Engineer: This site on a bacterial acylphosphatase mixes exposed aromatic rings with charged side chains and open backbone. An antibody Fv has to cover the greasy parts without stranding the polar ones.

Target sequence: MKKHFKIKITGRVQGVWYRGSMQKKARQLGLSGFVRNETDGSVYAEAEGEEGKIKELVEWCRHGPELAKVEKVEVQEGAICEYMSFDILR

Starting Fv: VH: QVQLQESGAELMKPGASVKLSCKTSGYILKDYPMEWLKQRPGHGLEWVGEIFLKFGIIKYNEKFKGRATFTADTSSNMAYMQLSSLTTEDSAIYYCARTENGIFQMIDYWGQGTSVTVSS VL: DIVMTQSPSSLSVSAGEKVTLSCKSSQSVSDPPEELNYLAWYQQKPGQAPKLLIYGADIRESGVPDRFTGSGSGTDFTLTISSVQAEDLAVYYCQNDFSGPLTFGAGTKLELK

Predicted starting complex, target first:
Amino acid sequence: MKKHFKIKITGRVQGVWYRGSMQKKARQLGLSGFVRNETDGSVYAEAEGEEGKIKELVEWCRHGPELAKVEKVEVQEGAICEYMSFDILR
Amino acid sequence: QVQLQESGAELMKPGASVKLSCKTSGYILKDYPMEWLKQRPGHGLEWVGEIFLKFGIIKYNEKFKGRATFTADTSSNMAYMQLSSLTTEDSAIYYCARTENGIFQMIDYWGQGTSVTVSS
Amino acid sequence: DIVMTQSPSSLSVSAGEKVTLSCKSSQSVSDPPEELNYLAWYQQKPGQAPKLLIYGADIRESGVPDRFTGSGSGTDFTLTISSVQAEDLAVYYCQNDFSGPLTFGAGTKLELK
């Protein structure tokens, strides 16, 4: 069943290739959505697709790429938006 | 041949509202973010905000939040910025501009600018 | 917000001279470090809209002459014009595209003697 989740990642997560790594992981999982840097230093993402695959992505987010130091991952369900791809945004 | 063509100069009184238009061609409007920028002499370039229809994103610079409203009509390739409660500080050239949707998200195309003059 | 500081605010040079413009950001705009730099340069000629010159700190936009060279990483960036020509009279702005909101430097005005 298709689901939509909003994901906020807090920690040392900008400047460590978090967005690029997350795009790669999300695409491997067949998910659509986007990932961006937030002005408060966090990374924000939305992911759409099969719920089990979104849960896999969220588990990946708790560790992130090698240089990241993830302190918190907050997840909230949202409405389906029918995103067609997984994009890096600003 | 991406083009952004903005509406003509506006002469306004304080307290009024203005609606600026930006006609796009040569690309699919919803697939790229559109920025709105303000330029006053001696103040450089100031970001008013962004609309990105593909993701339903509308962001406003806090200085303009509550006064600026972005809309778009993809069937006519038109984007709009409405700015309300005008003061003389709103006298400026306003640009619509396209941001590339890739690894780098720089502004790659600019409209020609619309002059807004607010005077009593 | 990321503050972009440009220097000098203006300079006046003769045609054919080399000029170097500085842009410094209040925090690193690199991601990954020393690899991708989210920094753009724009040229604004009198009476015209800005035009993209350089993105990614050092990548020339299509149609930009090779006398324009961008360099730097992290927080320190430069735009170099190797041999200034008359049509280079403009204000030059740097801008971060690392995160929102978009922020611009105050500009460097290039004048010809």
């Amino acid at each position: 069943m298709k689901k939509h989740f909003k994901i906020k990642i807090t920690g040392r997560v900008q400047g460590v290739w978090y967005r690029g790594s997350m795009q790669k992981k999300a695409r491997q999982l067949g998910l659509s959505g986007f990932v961006r840097n937030e002005t408060d230093g966090s990374v924000y993402a939305e992911a759409e697709g099969e719920e089990g695959k979104i849960k896999e992505l969220v588990e990946w987010c708790r560790h992130g790429p090698e240089l990241a130091k993830v302190e918190k991952v907050e997840v909230q369900e949202g409405a389906i938006c029918e995103y067609m791809s997984f994009d890096i945004l600003r | 041949q991406v083009q952004l063509q903005e509406s003509g100069a506006e002469l306004m009184k304080p307290g009024a509202s203005v609606k600026l238009s930006c006609k796009t061609s040569g690309y699919i409007l919803k697939d790229y973010p559109m920025e709105w920028l303000k330029q006053r002499p001696g103040h450089g370039l100031e970001w008013v905000g962004e609309i990105f229809l593909k993701f339903g994103i509308i962001k406003y610079n806090e200085k303009f939040k509550g006064r600026a409203t972005f809309t778009a009509d993809t069937s006519s390739n038109m984007a709009y910025m409405q700015l309300s409660s005008l003061t003389t500080e709103d006298s400026a050239i306003y640009y619509c501009a396209r941001t590339e949707n890739g690894i780098f998200q720089m502004i790659d195309y600019w409209g020609q600018g619309t002059s807004v003059t607010v005077s009593s | 917000d990321i503050v972009m500081t440009q220097s000098p605010s203006s300079l006046s040079v003769s045609a054919g001279e080399k000029v170097t413009l500085s842009c410094k950001s209040s925090q690193s705009v690199s991601d990954p470090p020393e690899e991708l730099n989210y920094l753009a340069w724009y040229q604004q000629k009198p009476g015209q809209a800005p035009k993209l010159l350089i993105y990614g700190a050092d990548i020339r936009e299509s149609g930009v002459p090779d006398r324009f060279t961008g360099s730097g990483s992290g927080t320190d960036f430069t735009l170099t014009i190797s041999s200034v020509q008359a049509e280079d009279l403009a204000v030059y702005y740097c801008q971060n595209d690392f995160s929102g909101p978009l922020t611009f430097g105050a500009g460097t005005k290039l004048e010809l003697k």

Analyst: All structures and binding effects here come from computation, with nothing measured. Numbering runs sequentially along each chain. Binder residues carry VH or VL, and the rest are the target's. Each variant is compared with the parent sequence, the best so far.

Engineer: VL Pro32, in CDR-L1, rests against Trp17. What would you expect from P32L?

Analyst: Expect much stronger binding. VL Leu32 forms a backbone hydrogen bond with Gly15, as does VL Asp31, while VH Ile103 and VL Glu34 reach Trp17. Removing proline frees a backbone NH and may let the loop settle. This becomes the parent sequence.

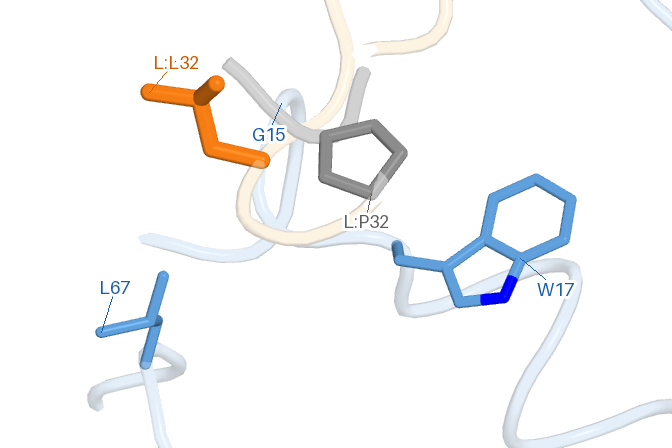
VL P32L near Gly15, Trp17 and Leu67, with the old side chain gray, the new one orange and target residues blue. These views use one predicted model apiece and draw its polar contacts as dashes; only those that persist from model to model count as bonds in the text.

Engineer: VH Phe55, in CDR-H2, lies against Phe34, Tyr83, Asp87 and Leu89. Does binding survive F55H intact?

Analyst: No, it is predicted to weaken. Histidine hydrogen-bonds to Asp87 but loses Leu89, and VL Tyr38 loses its bond to Arg19. This largely hydrophobic patch probably prefers a nonpolar ring.

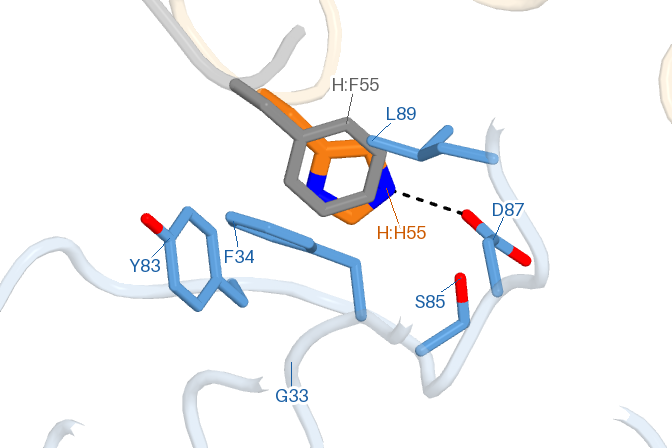
VH F55H among Phe34, Tyr83, Asp87 and Leu89.

Engineer: VH Asn101 hydrogen-bonds to Asp87, VL Gly100 grazes Thr39 and Arg90, and VL Leu102 presses on Arg90. Should I expect VH N101R with VL G100E and L102M to boost binding?

Analyst: No, expect a steep decline. No reliable pose emerges, so no single edit can be blamed.

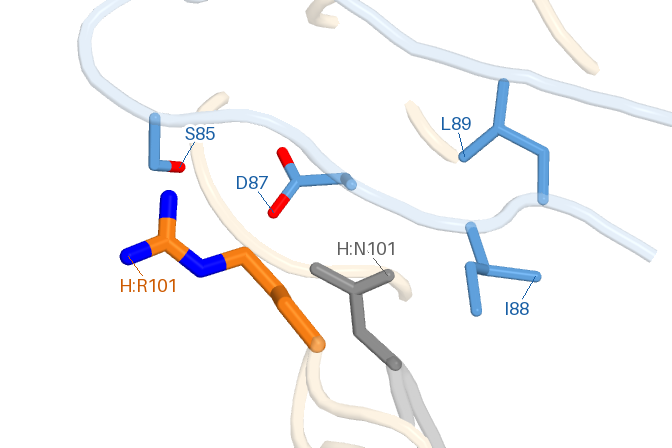
VH N101R near Asp87, Ile88 and Leu89.

Engineer: VL Asp97, in CDR-L3, only brushes Arg90. Is D97E worth pursuing?

Analyst: No, predicted binding is far worse. Glutamate still only brushes Arg90, and the bond from VL Tyr38 to Arg19 disappears. The contacts hardly explain so large a loss.

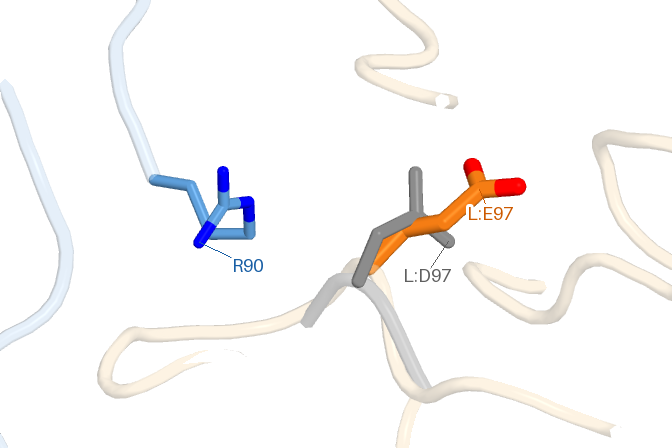
VL D97E near Arg90.

Engineer: VL Gly100, also in CDR-L3, skims Thr39 and Arg90. What would G100L alone do?

Analyst: Expect much weaker binding. Leucine packs against Arg90, which also gains polar contacts with VH Thr99, VH Gln105 and VL Asp97. The cost may lie in the loop's shape, since glycine allows backbone angles that other residues resist.

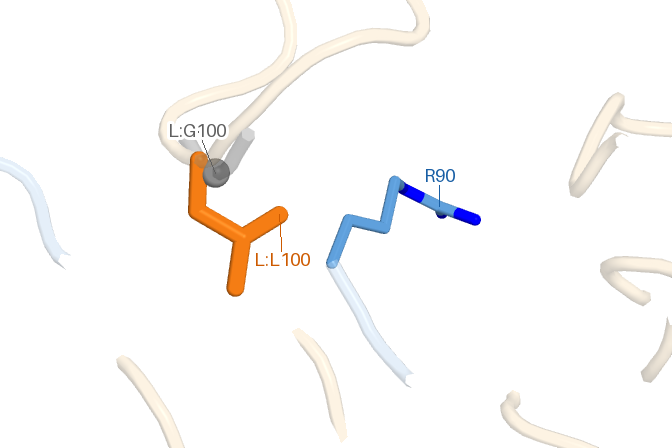
VL G100L beside Arg90.

Engineer: VH Glu35 and Glu50 both form salt bridges with Arg90, and VL Leu32 bonds to Gly15. Does binding hold up under VH E35D and E50Y with VL L32F?

Analyst: Yes, and it is predicted to improve. VH Asp35 keeps its salt bridge, VH Tyr50 lies against Arg90, and VL Phe32 keeps the backbone bond. VH Lys59 replaces VH Gln105 in bonding to Arg90's backbone. An acid plus an aromatic ring may suit arginine better than two acids, though the edits aren't separated here. All three enter the parent sequence.

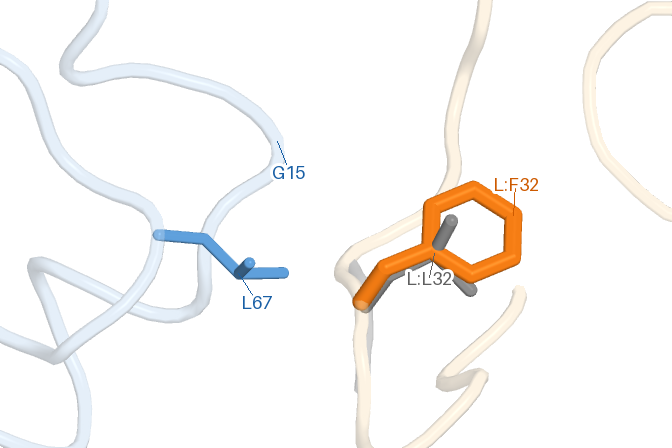
VL L32F near Gly15 and Leu67.

Engineer: VH Ile57 contacts Phe34, and VL Tyr38 grazes Trp17 and Arg19. VL Phe98 covers Gln14 and Gly15, with a backbone bond to Asn37. Should VH I57L with VL Y38S and F98I boost binding?

Analyst: No, a sharp decline is likely. VH Leu57 leaves Phe34, VL Ser38 makes no lasting contact, and VL Ile98 keeps only the backbone bond. Lost packing probably contributes, but the blame can't be divided.

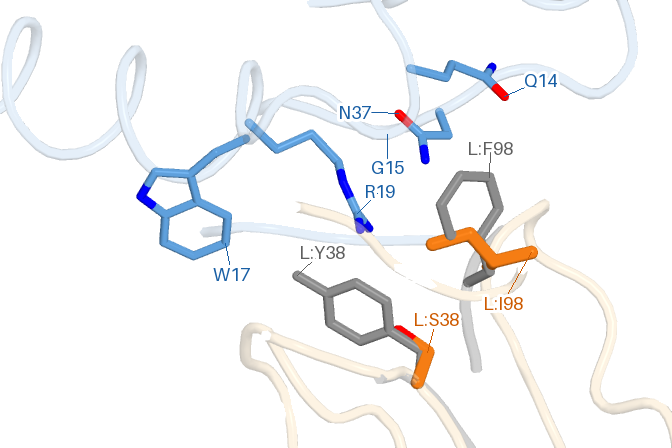
VL F98I and Y38S near Gln14, Gly15, Trp17, Arg19 and Asn37.

Engineer: VH Ile103 and VL Glu34 sit against Trp17, and VL Gln27 brushes Gln14. Is VH I103V with VL Q27G and E34R worth pursuing?

Analyst: Not for binding, which is predicted to stay about level. Valine still meets Trp17, while both new VL residues lose steady contact, suggesting those two contacts are peripheral. The parent sequence stays.

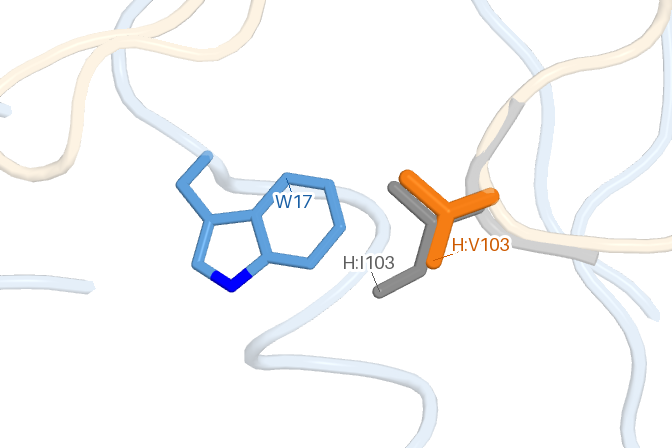
VH I103V beside Trp17.

Engineer: VH Phe55 spans Gly33, Phe34, Tyr83, Asp87 and Leu89. VL Phe32 bonds to Gly15, and VL Phe98 covers Gln14 and Gly15. What about VH F55V with VL F32L and F98V?

Analyst: Expect far weaker binding. VH Val55 reaches only Tyr83 and Leu89, and VL Val98 loses its packing, though both VL positions keep their backbone bonds. The valines are probably too small to replace the rings.

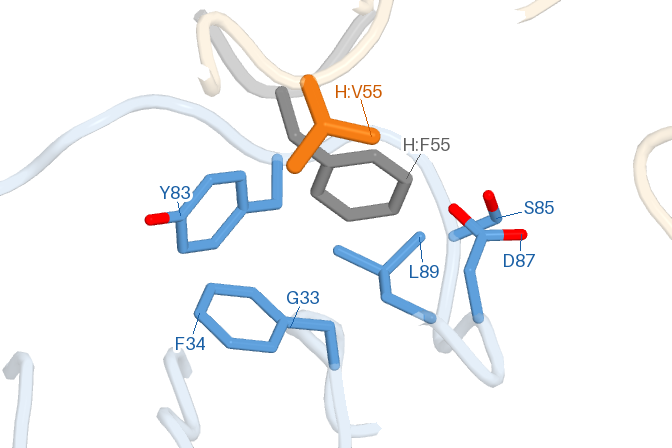
VH F55V near Phe34, Tyr83, Asp87 and Leu89.

Engineer: VL Ser99 rests on Asn37, VL Phe98 on Gln14 and Gly15, and VL Tyr38 skims Trp17 and Arg19. Does binding survive Y38I, F98V and S99D together?

Analyst: No, it weakens greatly in the prediction. The pose shifts, VL Ile38 and Val98 lose steady contact, and VL Asp99 only grazes Arg19. Even VH Ile57 leaves Phe34, so these VL residues may jointly help position the Fv.

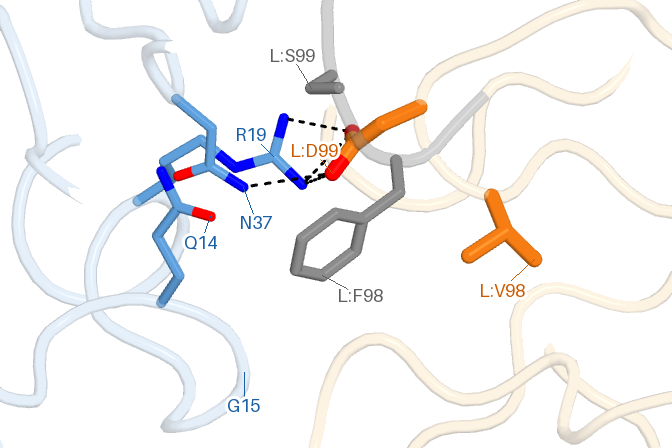
VL F98V and S99D near Gln14, Gly15, Arg19 and Asn37.

Engineer: In the present parent sequence, VL Gly100 bonds to Arg90 through its backbone. Should I expect G100L to help here?

Analyst: No, expect a large decline again. Leucine packs on Arg90 and VH Thr99 gains contact with it, but the glycine's bond goes, and VH Tyr50 and Lys59 lose their hold. A side chain here seems to rearrange the arginine's surroundings.

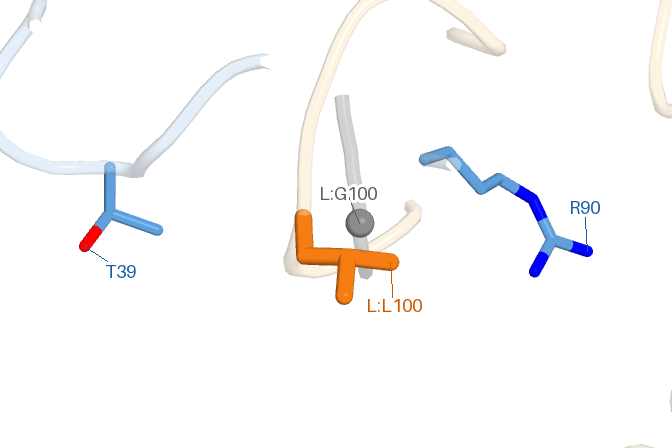
VL G100L near Thr39 and Arg90.

Engineer: VL Phe32 has that backbone bond to Gly15. Is F32L worth pursuing by itself?

Analyst: Not for binding, which is computed to be about the same. The bond persists, so the backbone probably matters more than the side chain. That points to VH E35D and E50Y, singly or together, for the earlier gain. VL Phe32 stays.

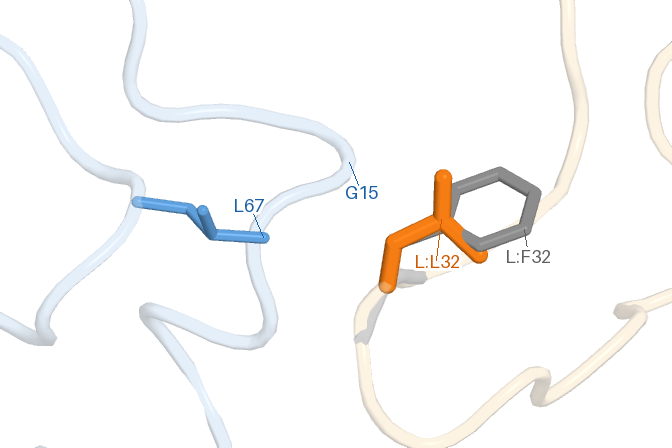
VL F32L near Gly15 and Leu67.

Engineer: What would you expect from G100D, putting an acid where VL Gly100 bonds to Arg90?

Analyst: Expect much weaker binding. Aspartate forms a salt bridge with Arg90, but the glycine's backbone bond is lost, as is VH Lys59's, and VL Pro101 leaves Thr39. Even a complementary charge apparently can't make up for glycine's small size or flexibility.

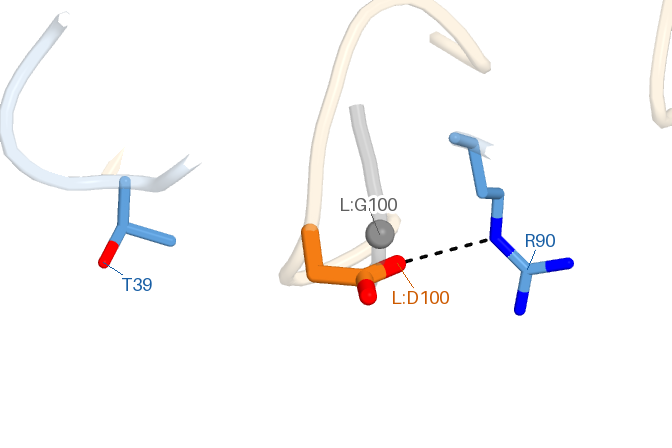
VL G100D near Thr39 and Arg90.

Engineer: VH Asn101 bonds to Asp87, while VL Gln27 and Ser30 brush Gln14 and Gly15, respectively. Does binding withstand VH N101K with VL Q27A and S30K?

Analyst: No, predicted binding falls sharply. VH Lys101 only skims Ile88, with no salt bridge to Asp87. VL Ala27 loses contact, and VL Lys30 still brushes Gly15. Long basic residues may fit poorly at VH 101, though neither lysine nor arginine is tried there alone.

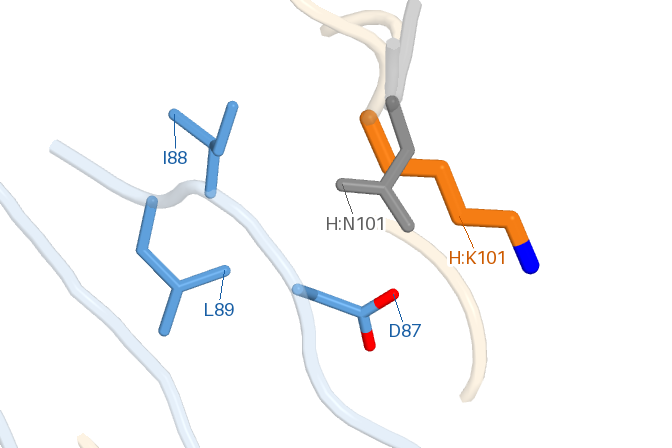
VH N101K near Asp87, Ile88 and Leu89.

Engineer: VH Phe52, in CDR-H2, leans on Leu89. Should F52L boost binding?

Analyst: No, expect little change. Leucine also meets Leu89, so hydrophobic contact seems sufficient. The hydrogen bonds from VH Lys59 and Asn101 drop out, suggesting neither is essential. The parent sequence stays.

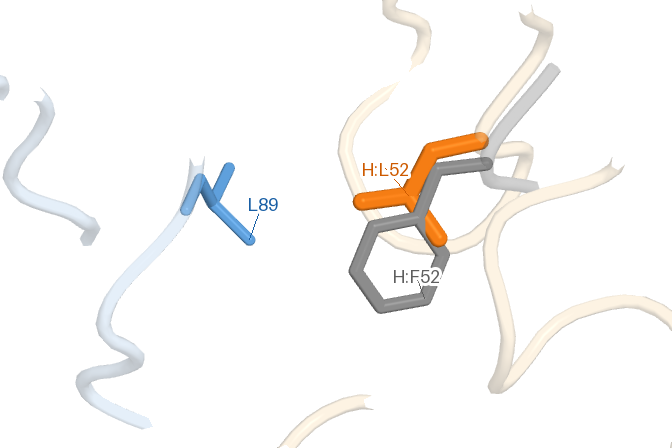
VH F52L beside Leu89.

Engineer: VH Asp35 pairs with Arg90, VH Phe55 covers the Phe34 patch, and VL Ser99 touches Asn37. Is VH D35Q and F55W with VL S99G worth pursuing?

Analyst: No, it is predicted to bind far worse, with no trustworthy pose. The lost charge, the larger ring or a looser loop could each contribute.

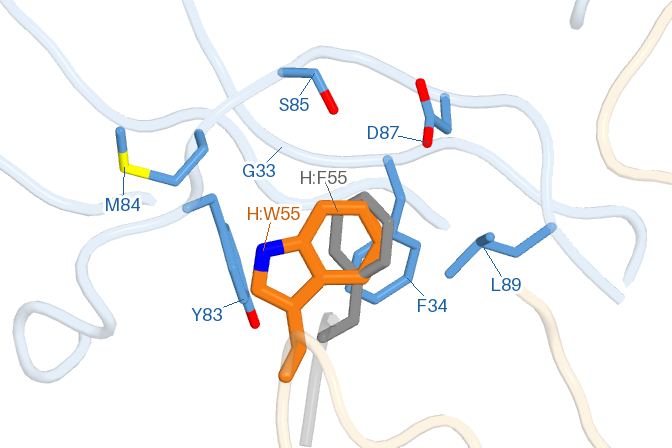
VH F55W, laid onto the parent sequence's pose, near Phe34, Tyr83, Asp87 and Leu89.

Engineer: VH Thr99, in CDR-H3, just grazes Arg90. What would T99S do?

Analyst: Expect roughly unchanged binding. Serine hydrogen-bonds to Arg90, but VL Pro101 leaves Thr39. An already well-surrounded arginine may gain little from another partner, and the edit isn't kept.

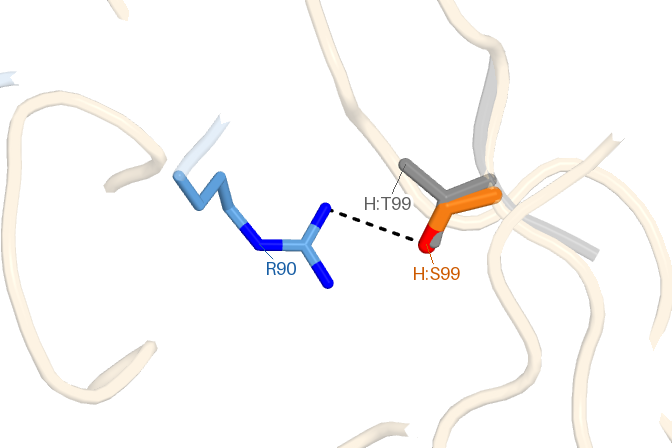
VH T99S beside Arg90.

Engineer: VH Phe55 reaches from Gly33 and Phe34 across to Tyr83, Asp87 and Leu89. Does binding survive F55L intact?

Analyst: No, it is predicted to weaken. Leucine keeps Phe34, Tyr83 and Leu89 but misses Gly33 and Asp87. Hydrophobicity alone seems insufficient without phenylalanine's broad, flat ring.

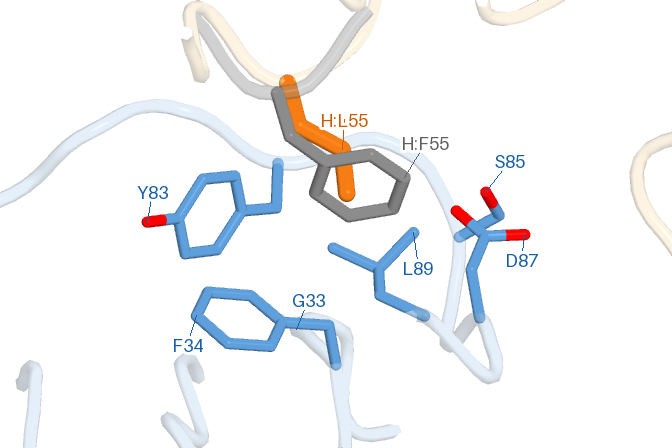
VH F55L near Gly33, Phe34, Tyr83, Asp87 and Leu89.

Engineer: Which design comes out best overall?

Analyst: The one with VH E35D and E50Y and VL P32F, reached by way of leucine. Its modelled interface is confident, and it is predicted to bind far better than the start.

Final Fv: VH: QVQLQESGAELMKPGASVKLSCKTSGYILKDYPMDWLKQRPGHGLEWVGYIFLKFGIIKYNEKFKGRATFTADTSSNMAYMQLSSLTTEDSAIYYCARTENGIFQMIDYWGQGTSVTVSS VL: DIVMTQSPSSLSVSAGEKVTLSCKSSQSVSDFPEELNYLAWYQQKPGQAPKLLIYGADIRESGVPDRFTGSGSGTDFTLTISSVQAEDLAVYYCQNDFSGPLTFGAGTKLELK

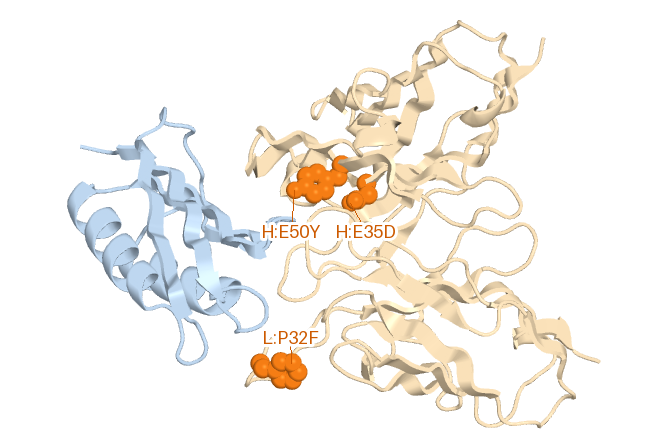
The final complex, with the target pale blue, the binder pale orange and side chains that differ from the start as orange spheres.

Engineer: So what does this target want from a binder?

Analyst: Around Arg90, the predictions favor aspartate at VH 35 paired with tyrosine at VH 50, and glycine at VL 100. The Phe34, Tyr83 and Leu89 patch prefers phenylalanine at VH 55, while VH 52 accepts leucine too. By Gly15 and Trp17, they favor leucine or phenylalanine at VL 32, with a backbone free to hydrogen-bond, and a hydrophobic residue at VH 103. VL Phe98 and VH Asn101 look worth keeping, though that rests on combined edits.

Avoid proline at VL 32, glutamate at VL 97, side chains at VL 100, and smaller or more polar residues at VH 55. Extra contacts with Arg90 don't by themselves improve predicted binding.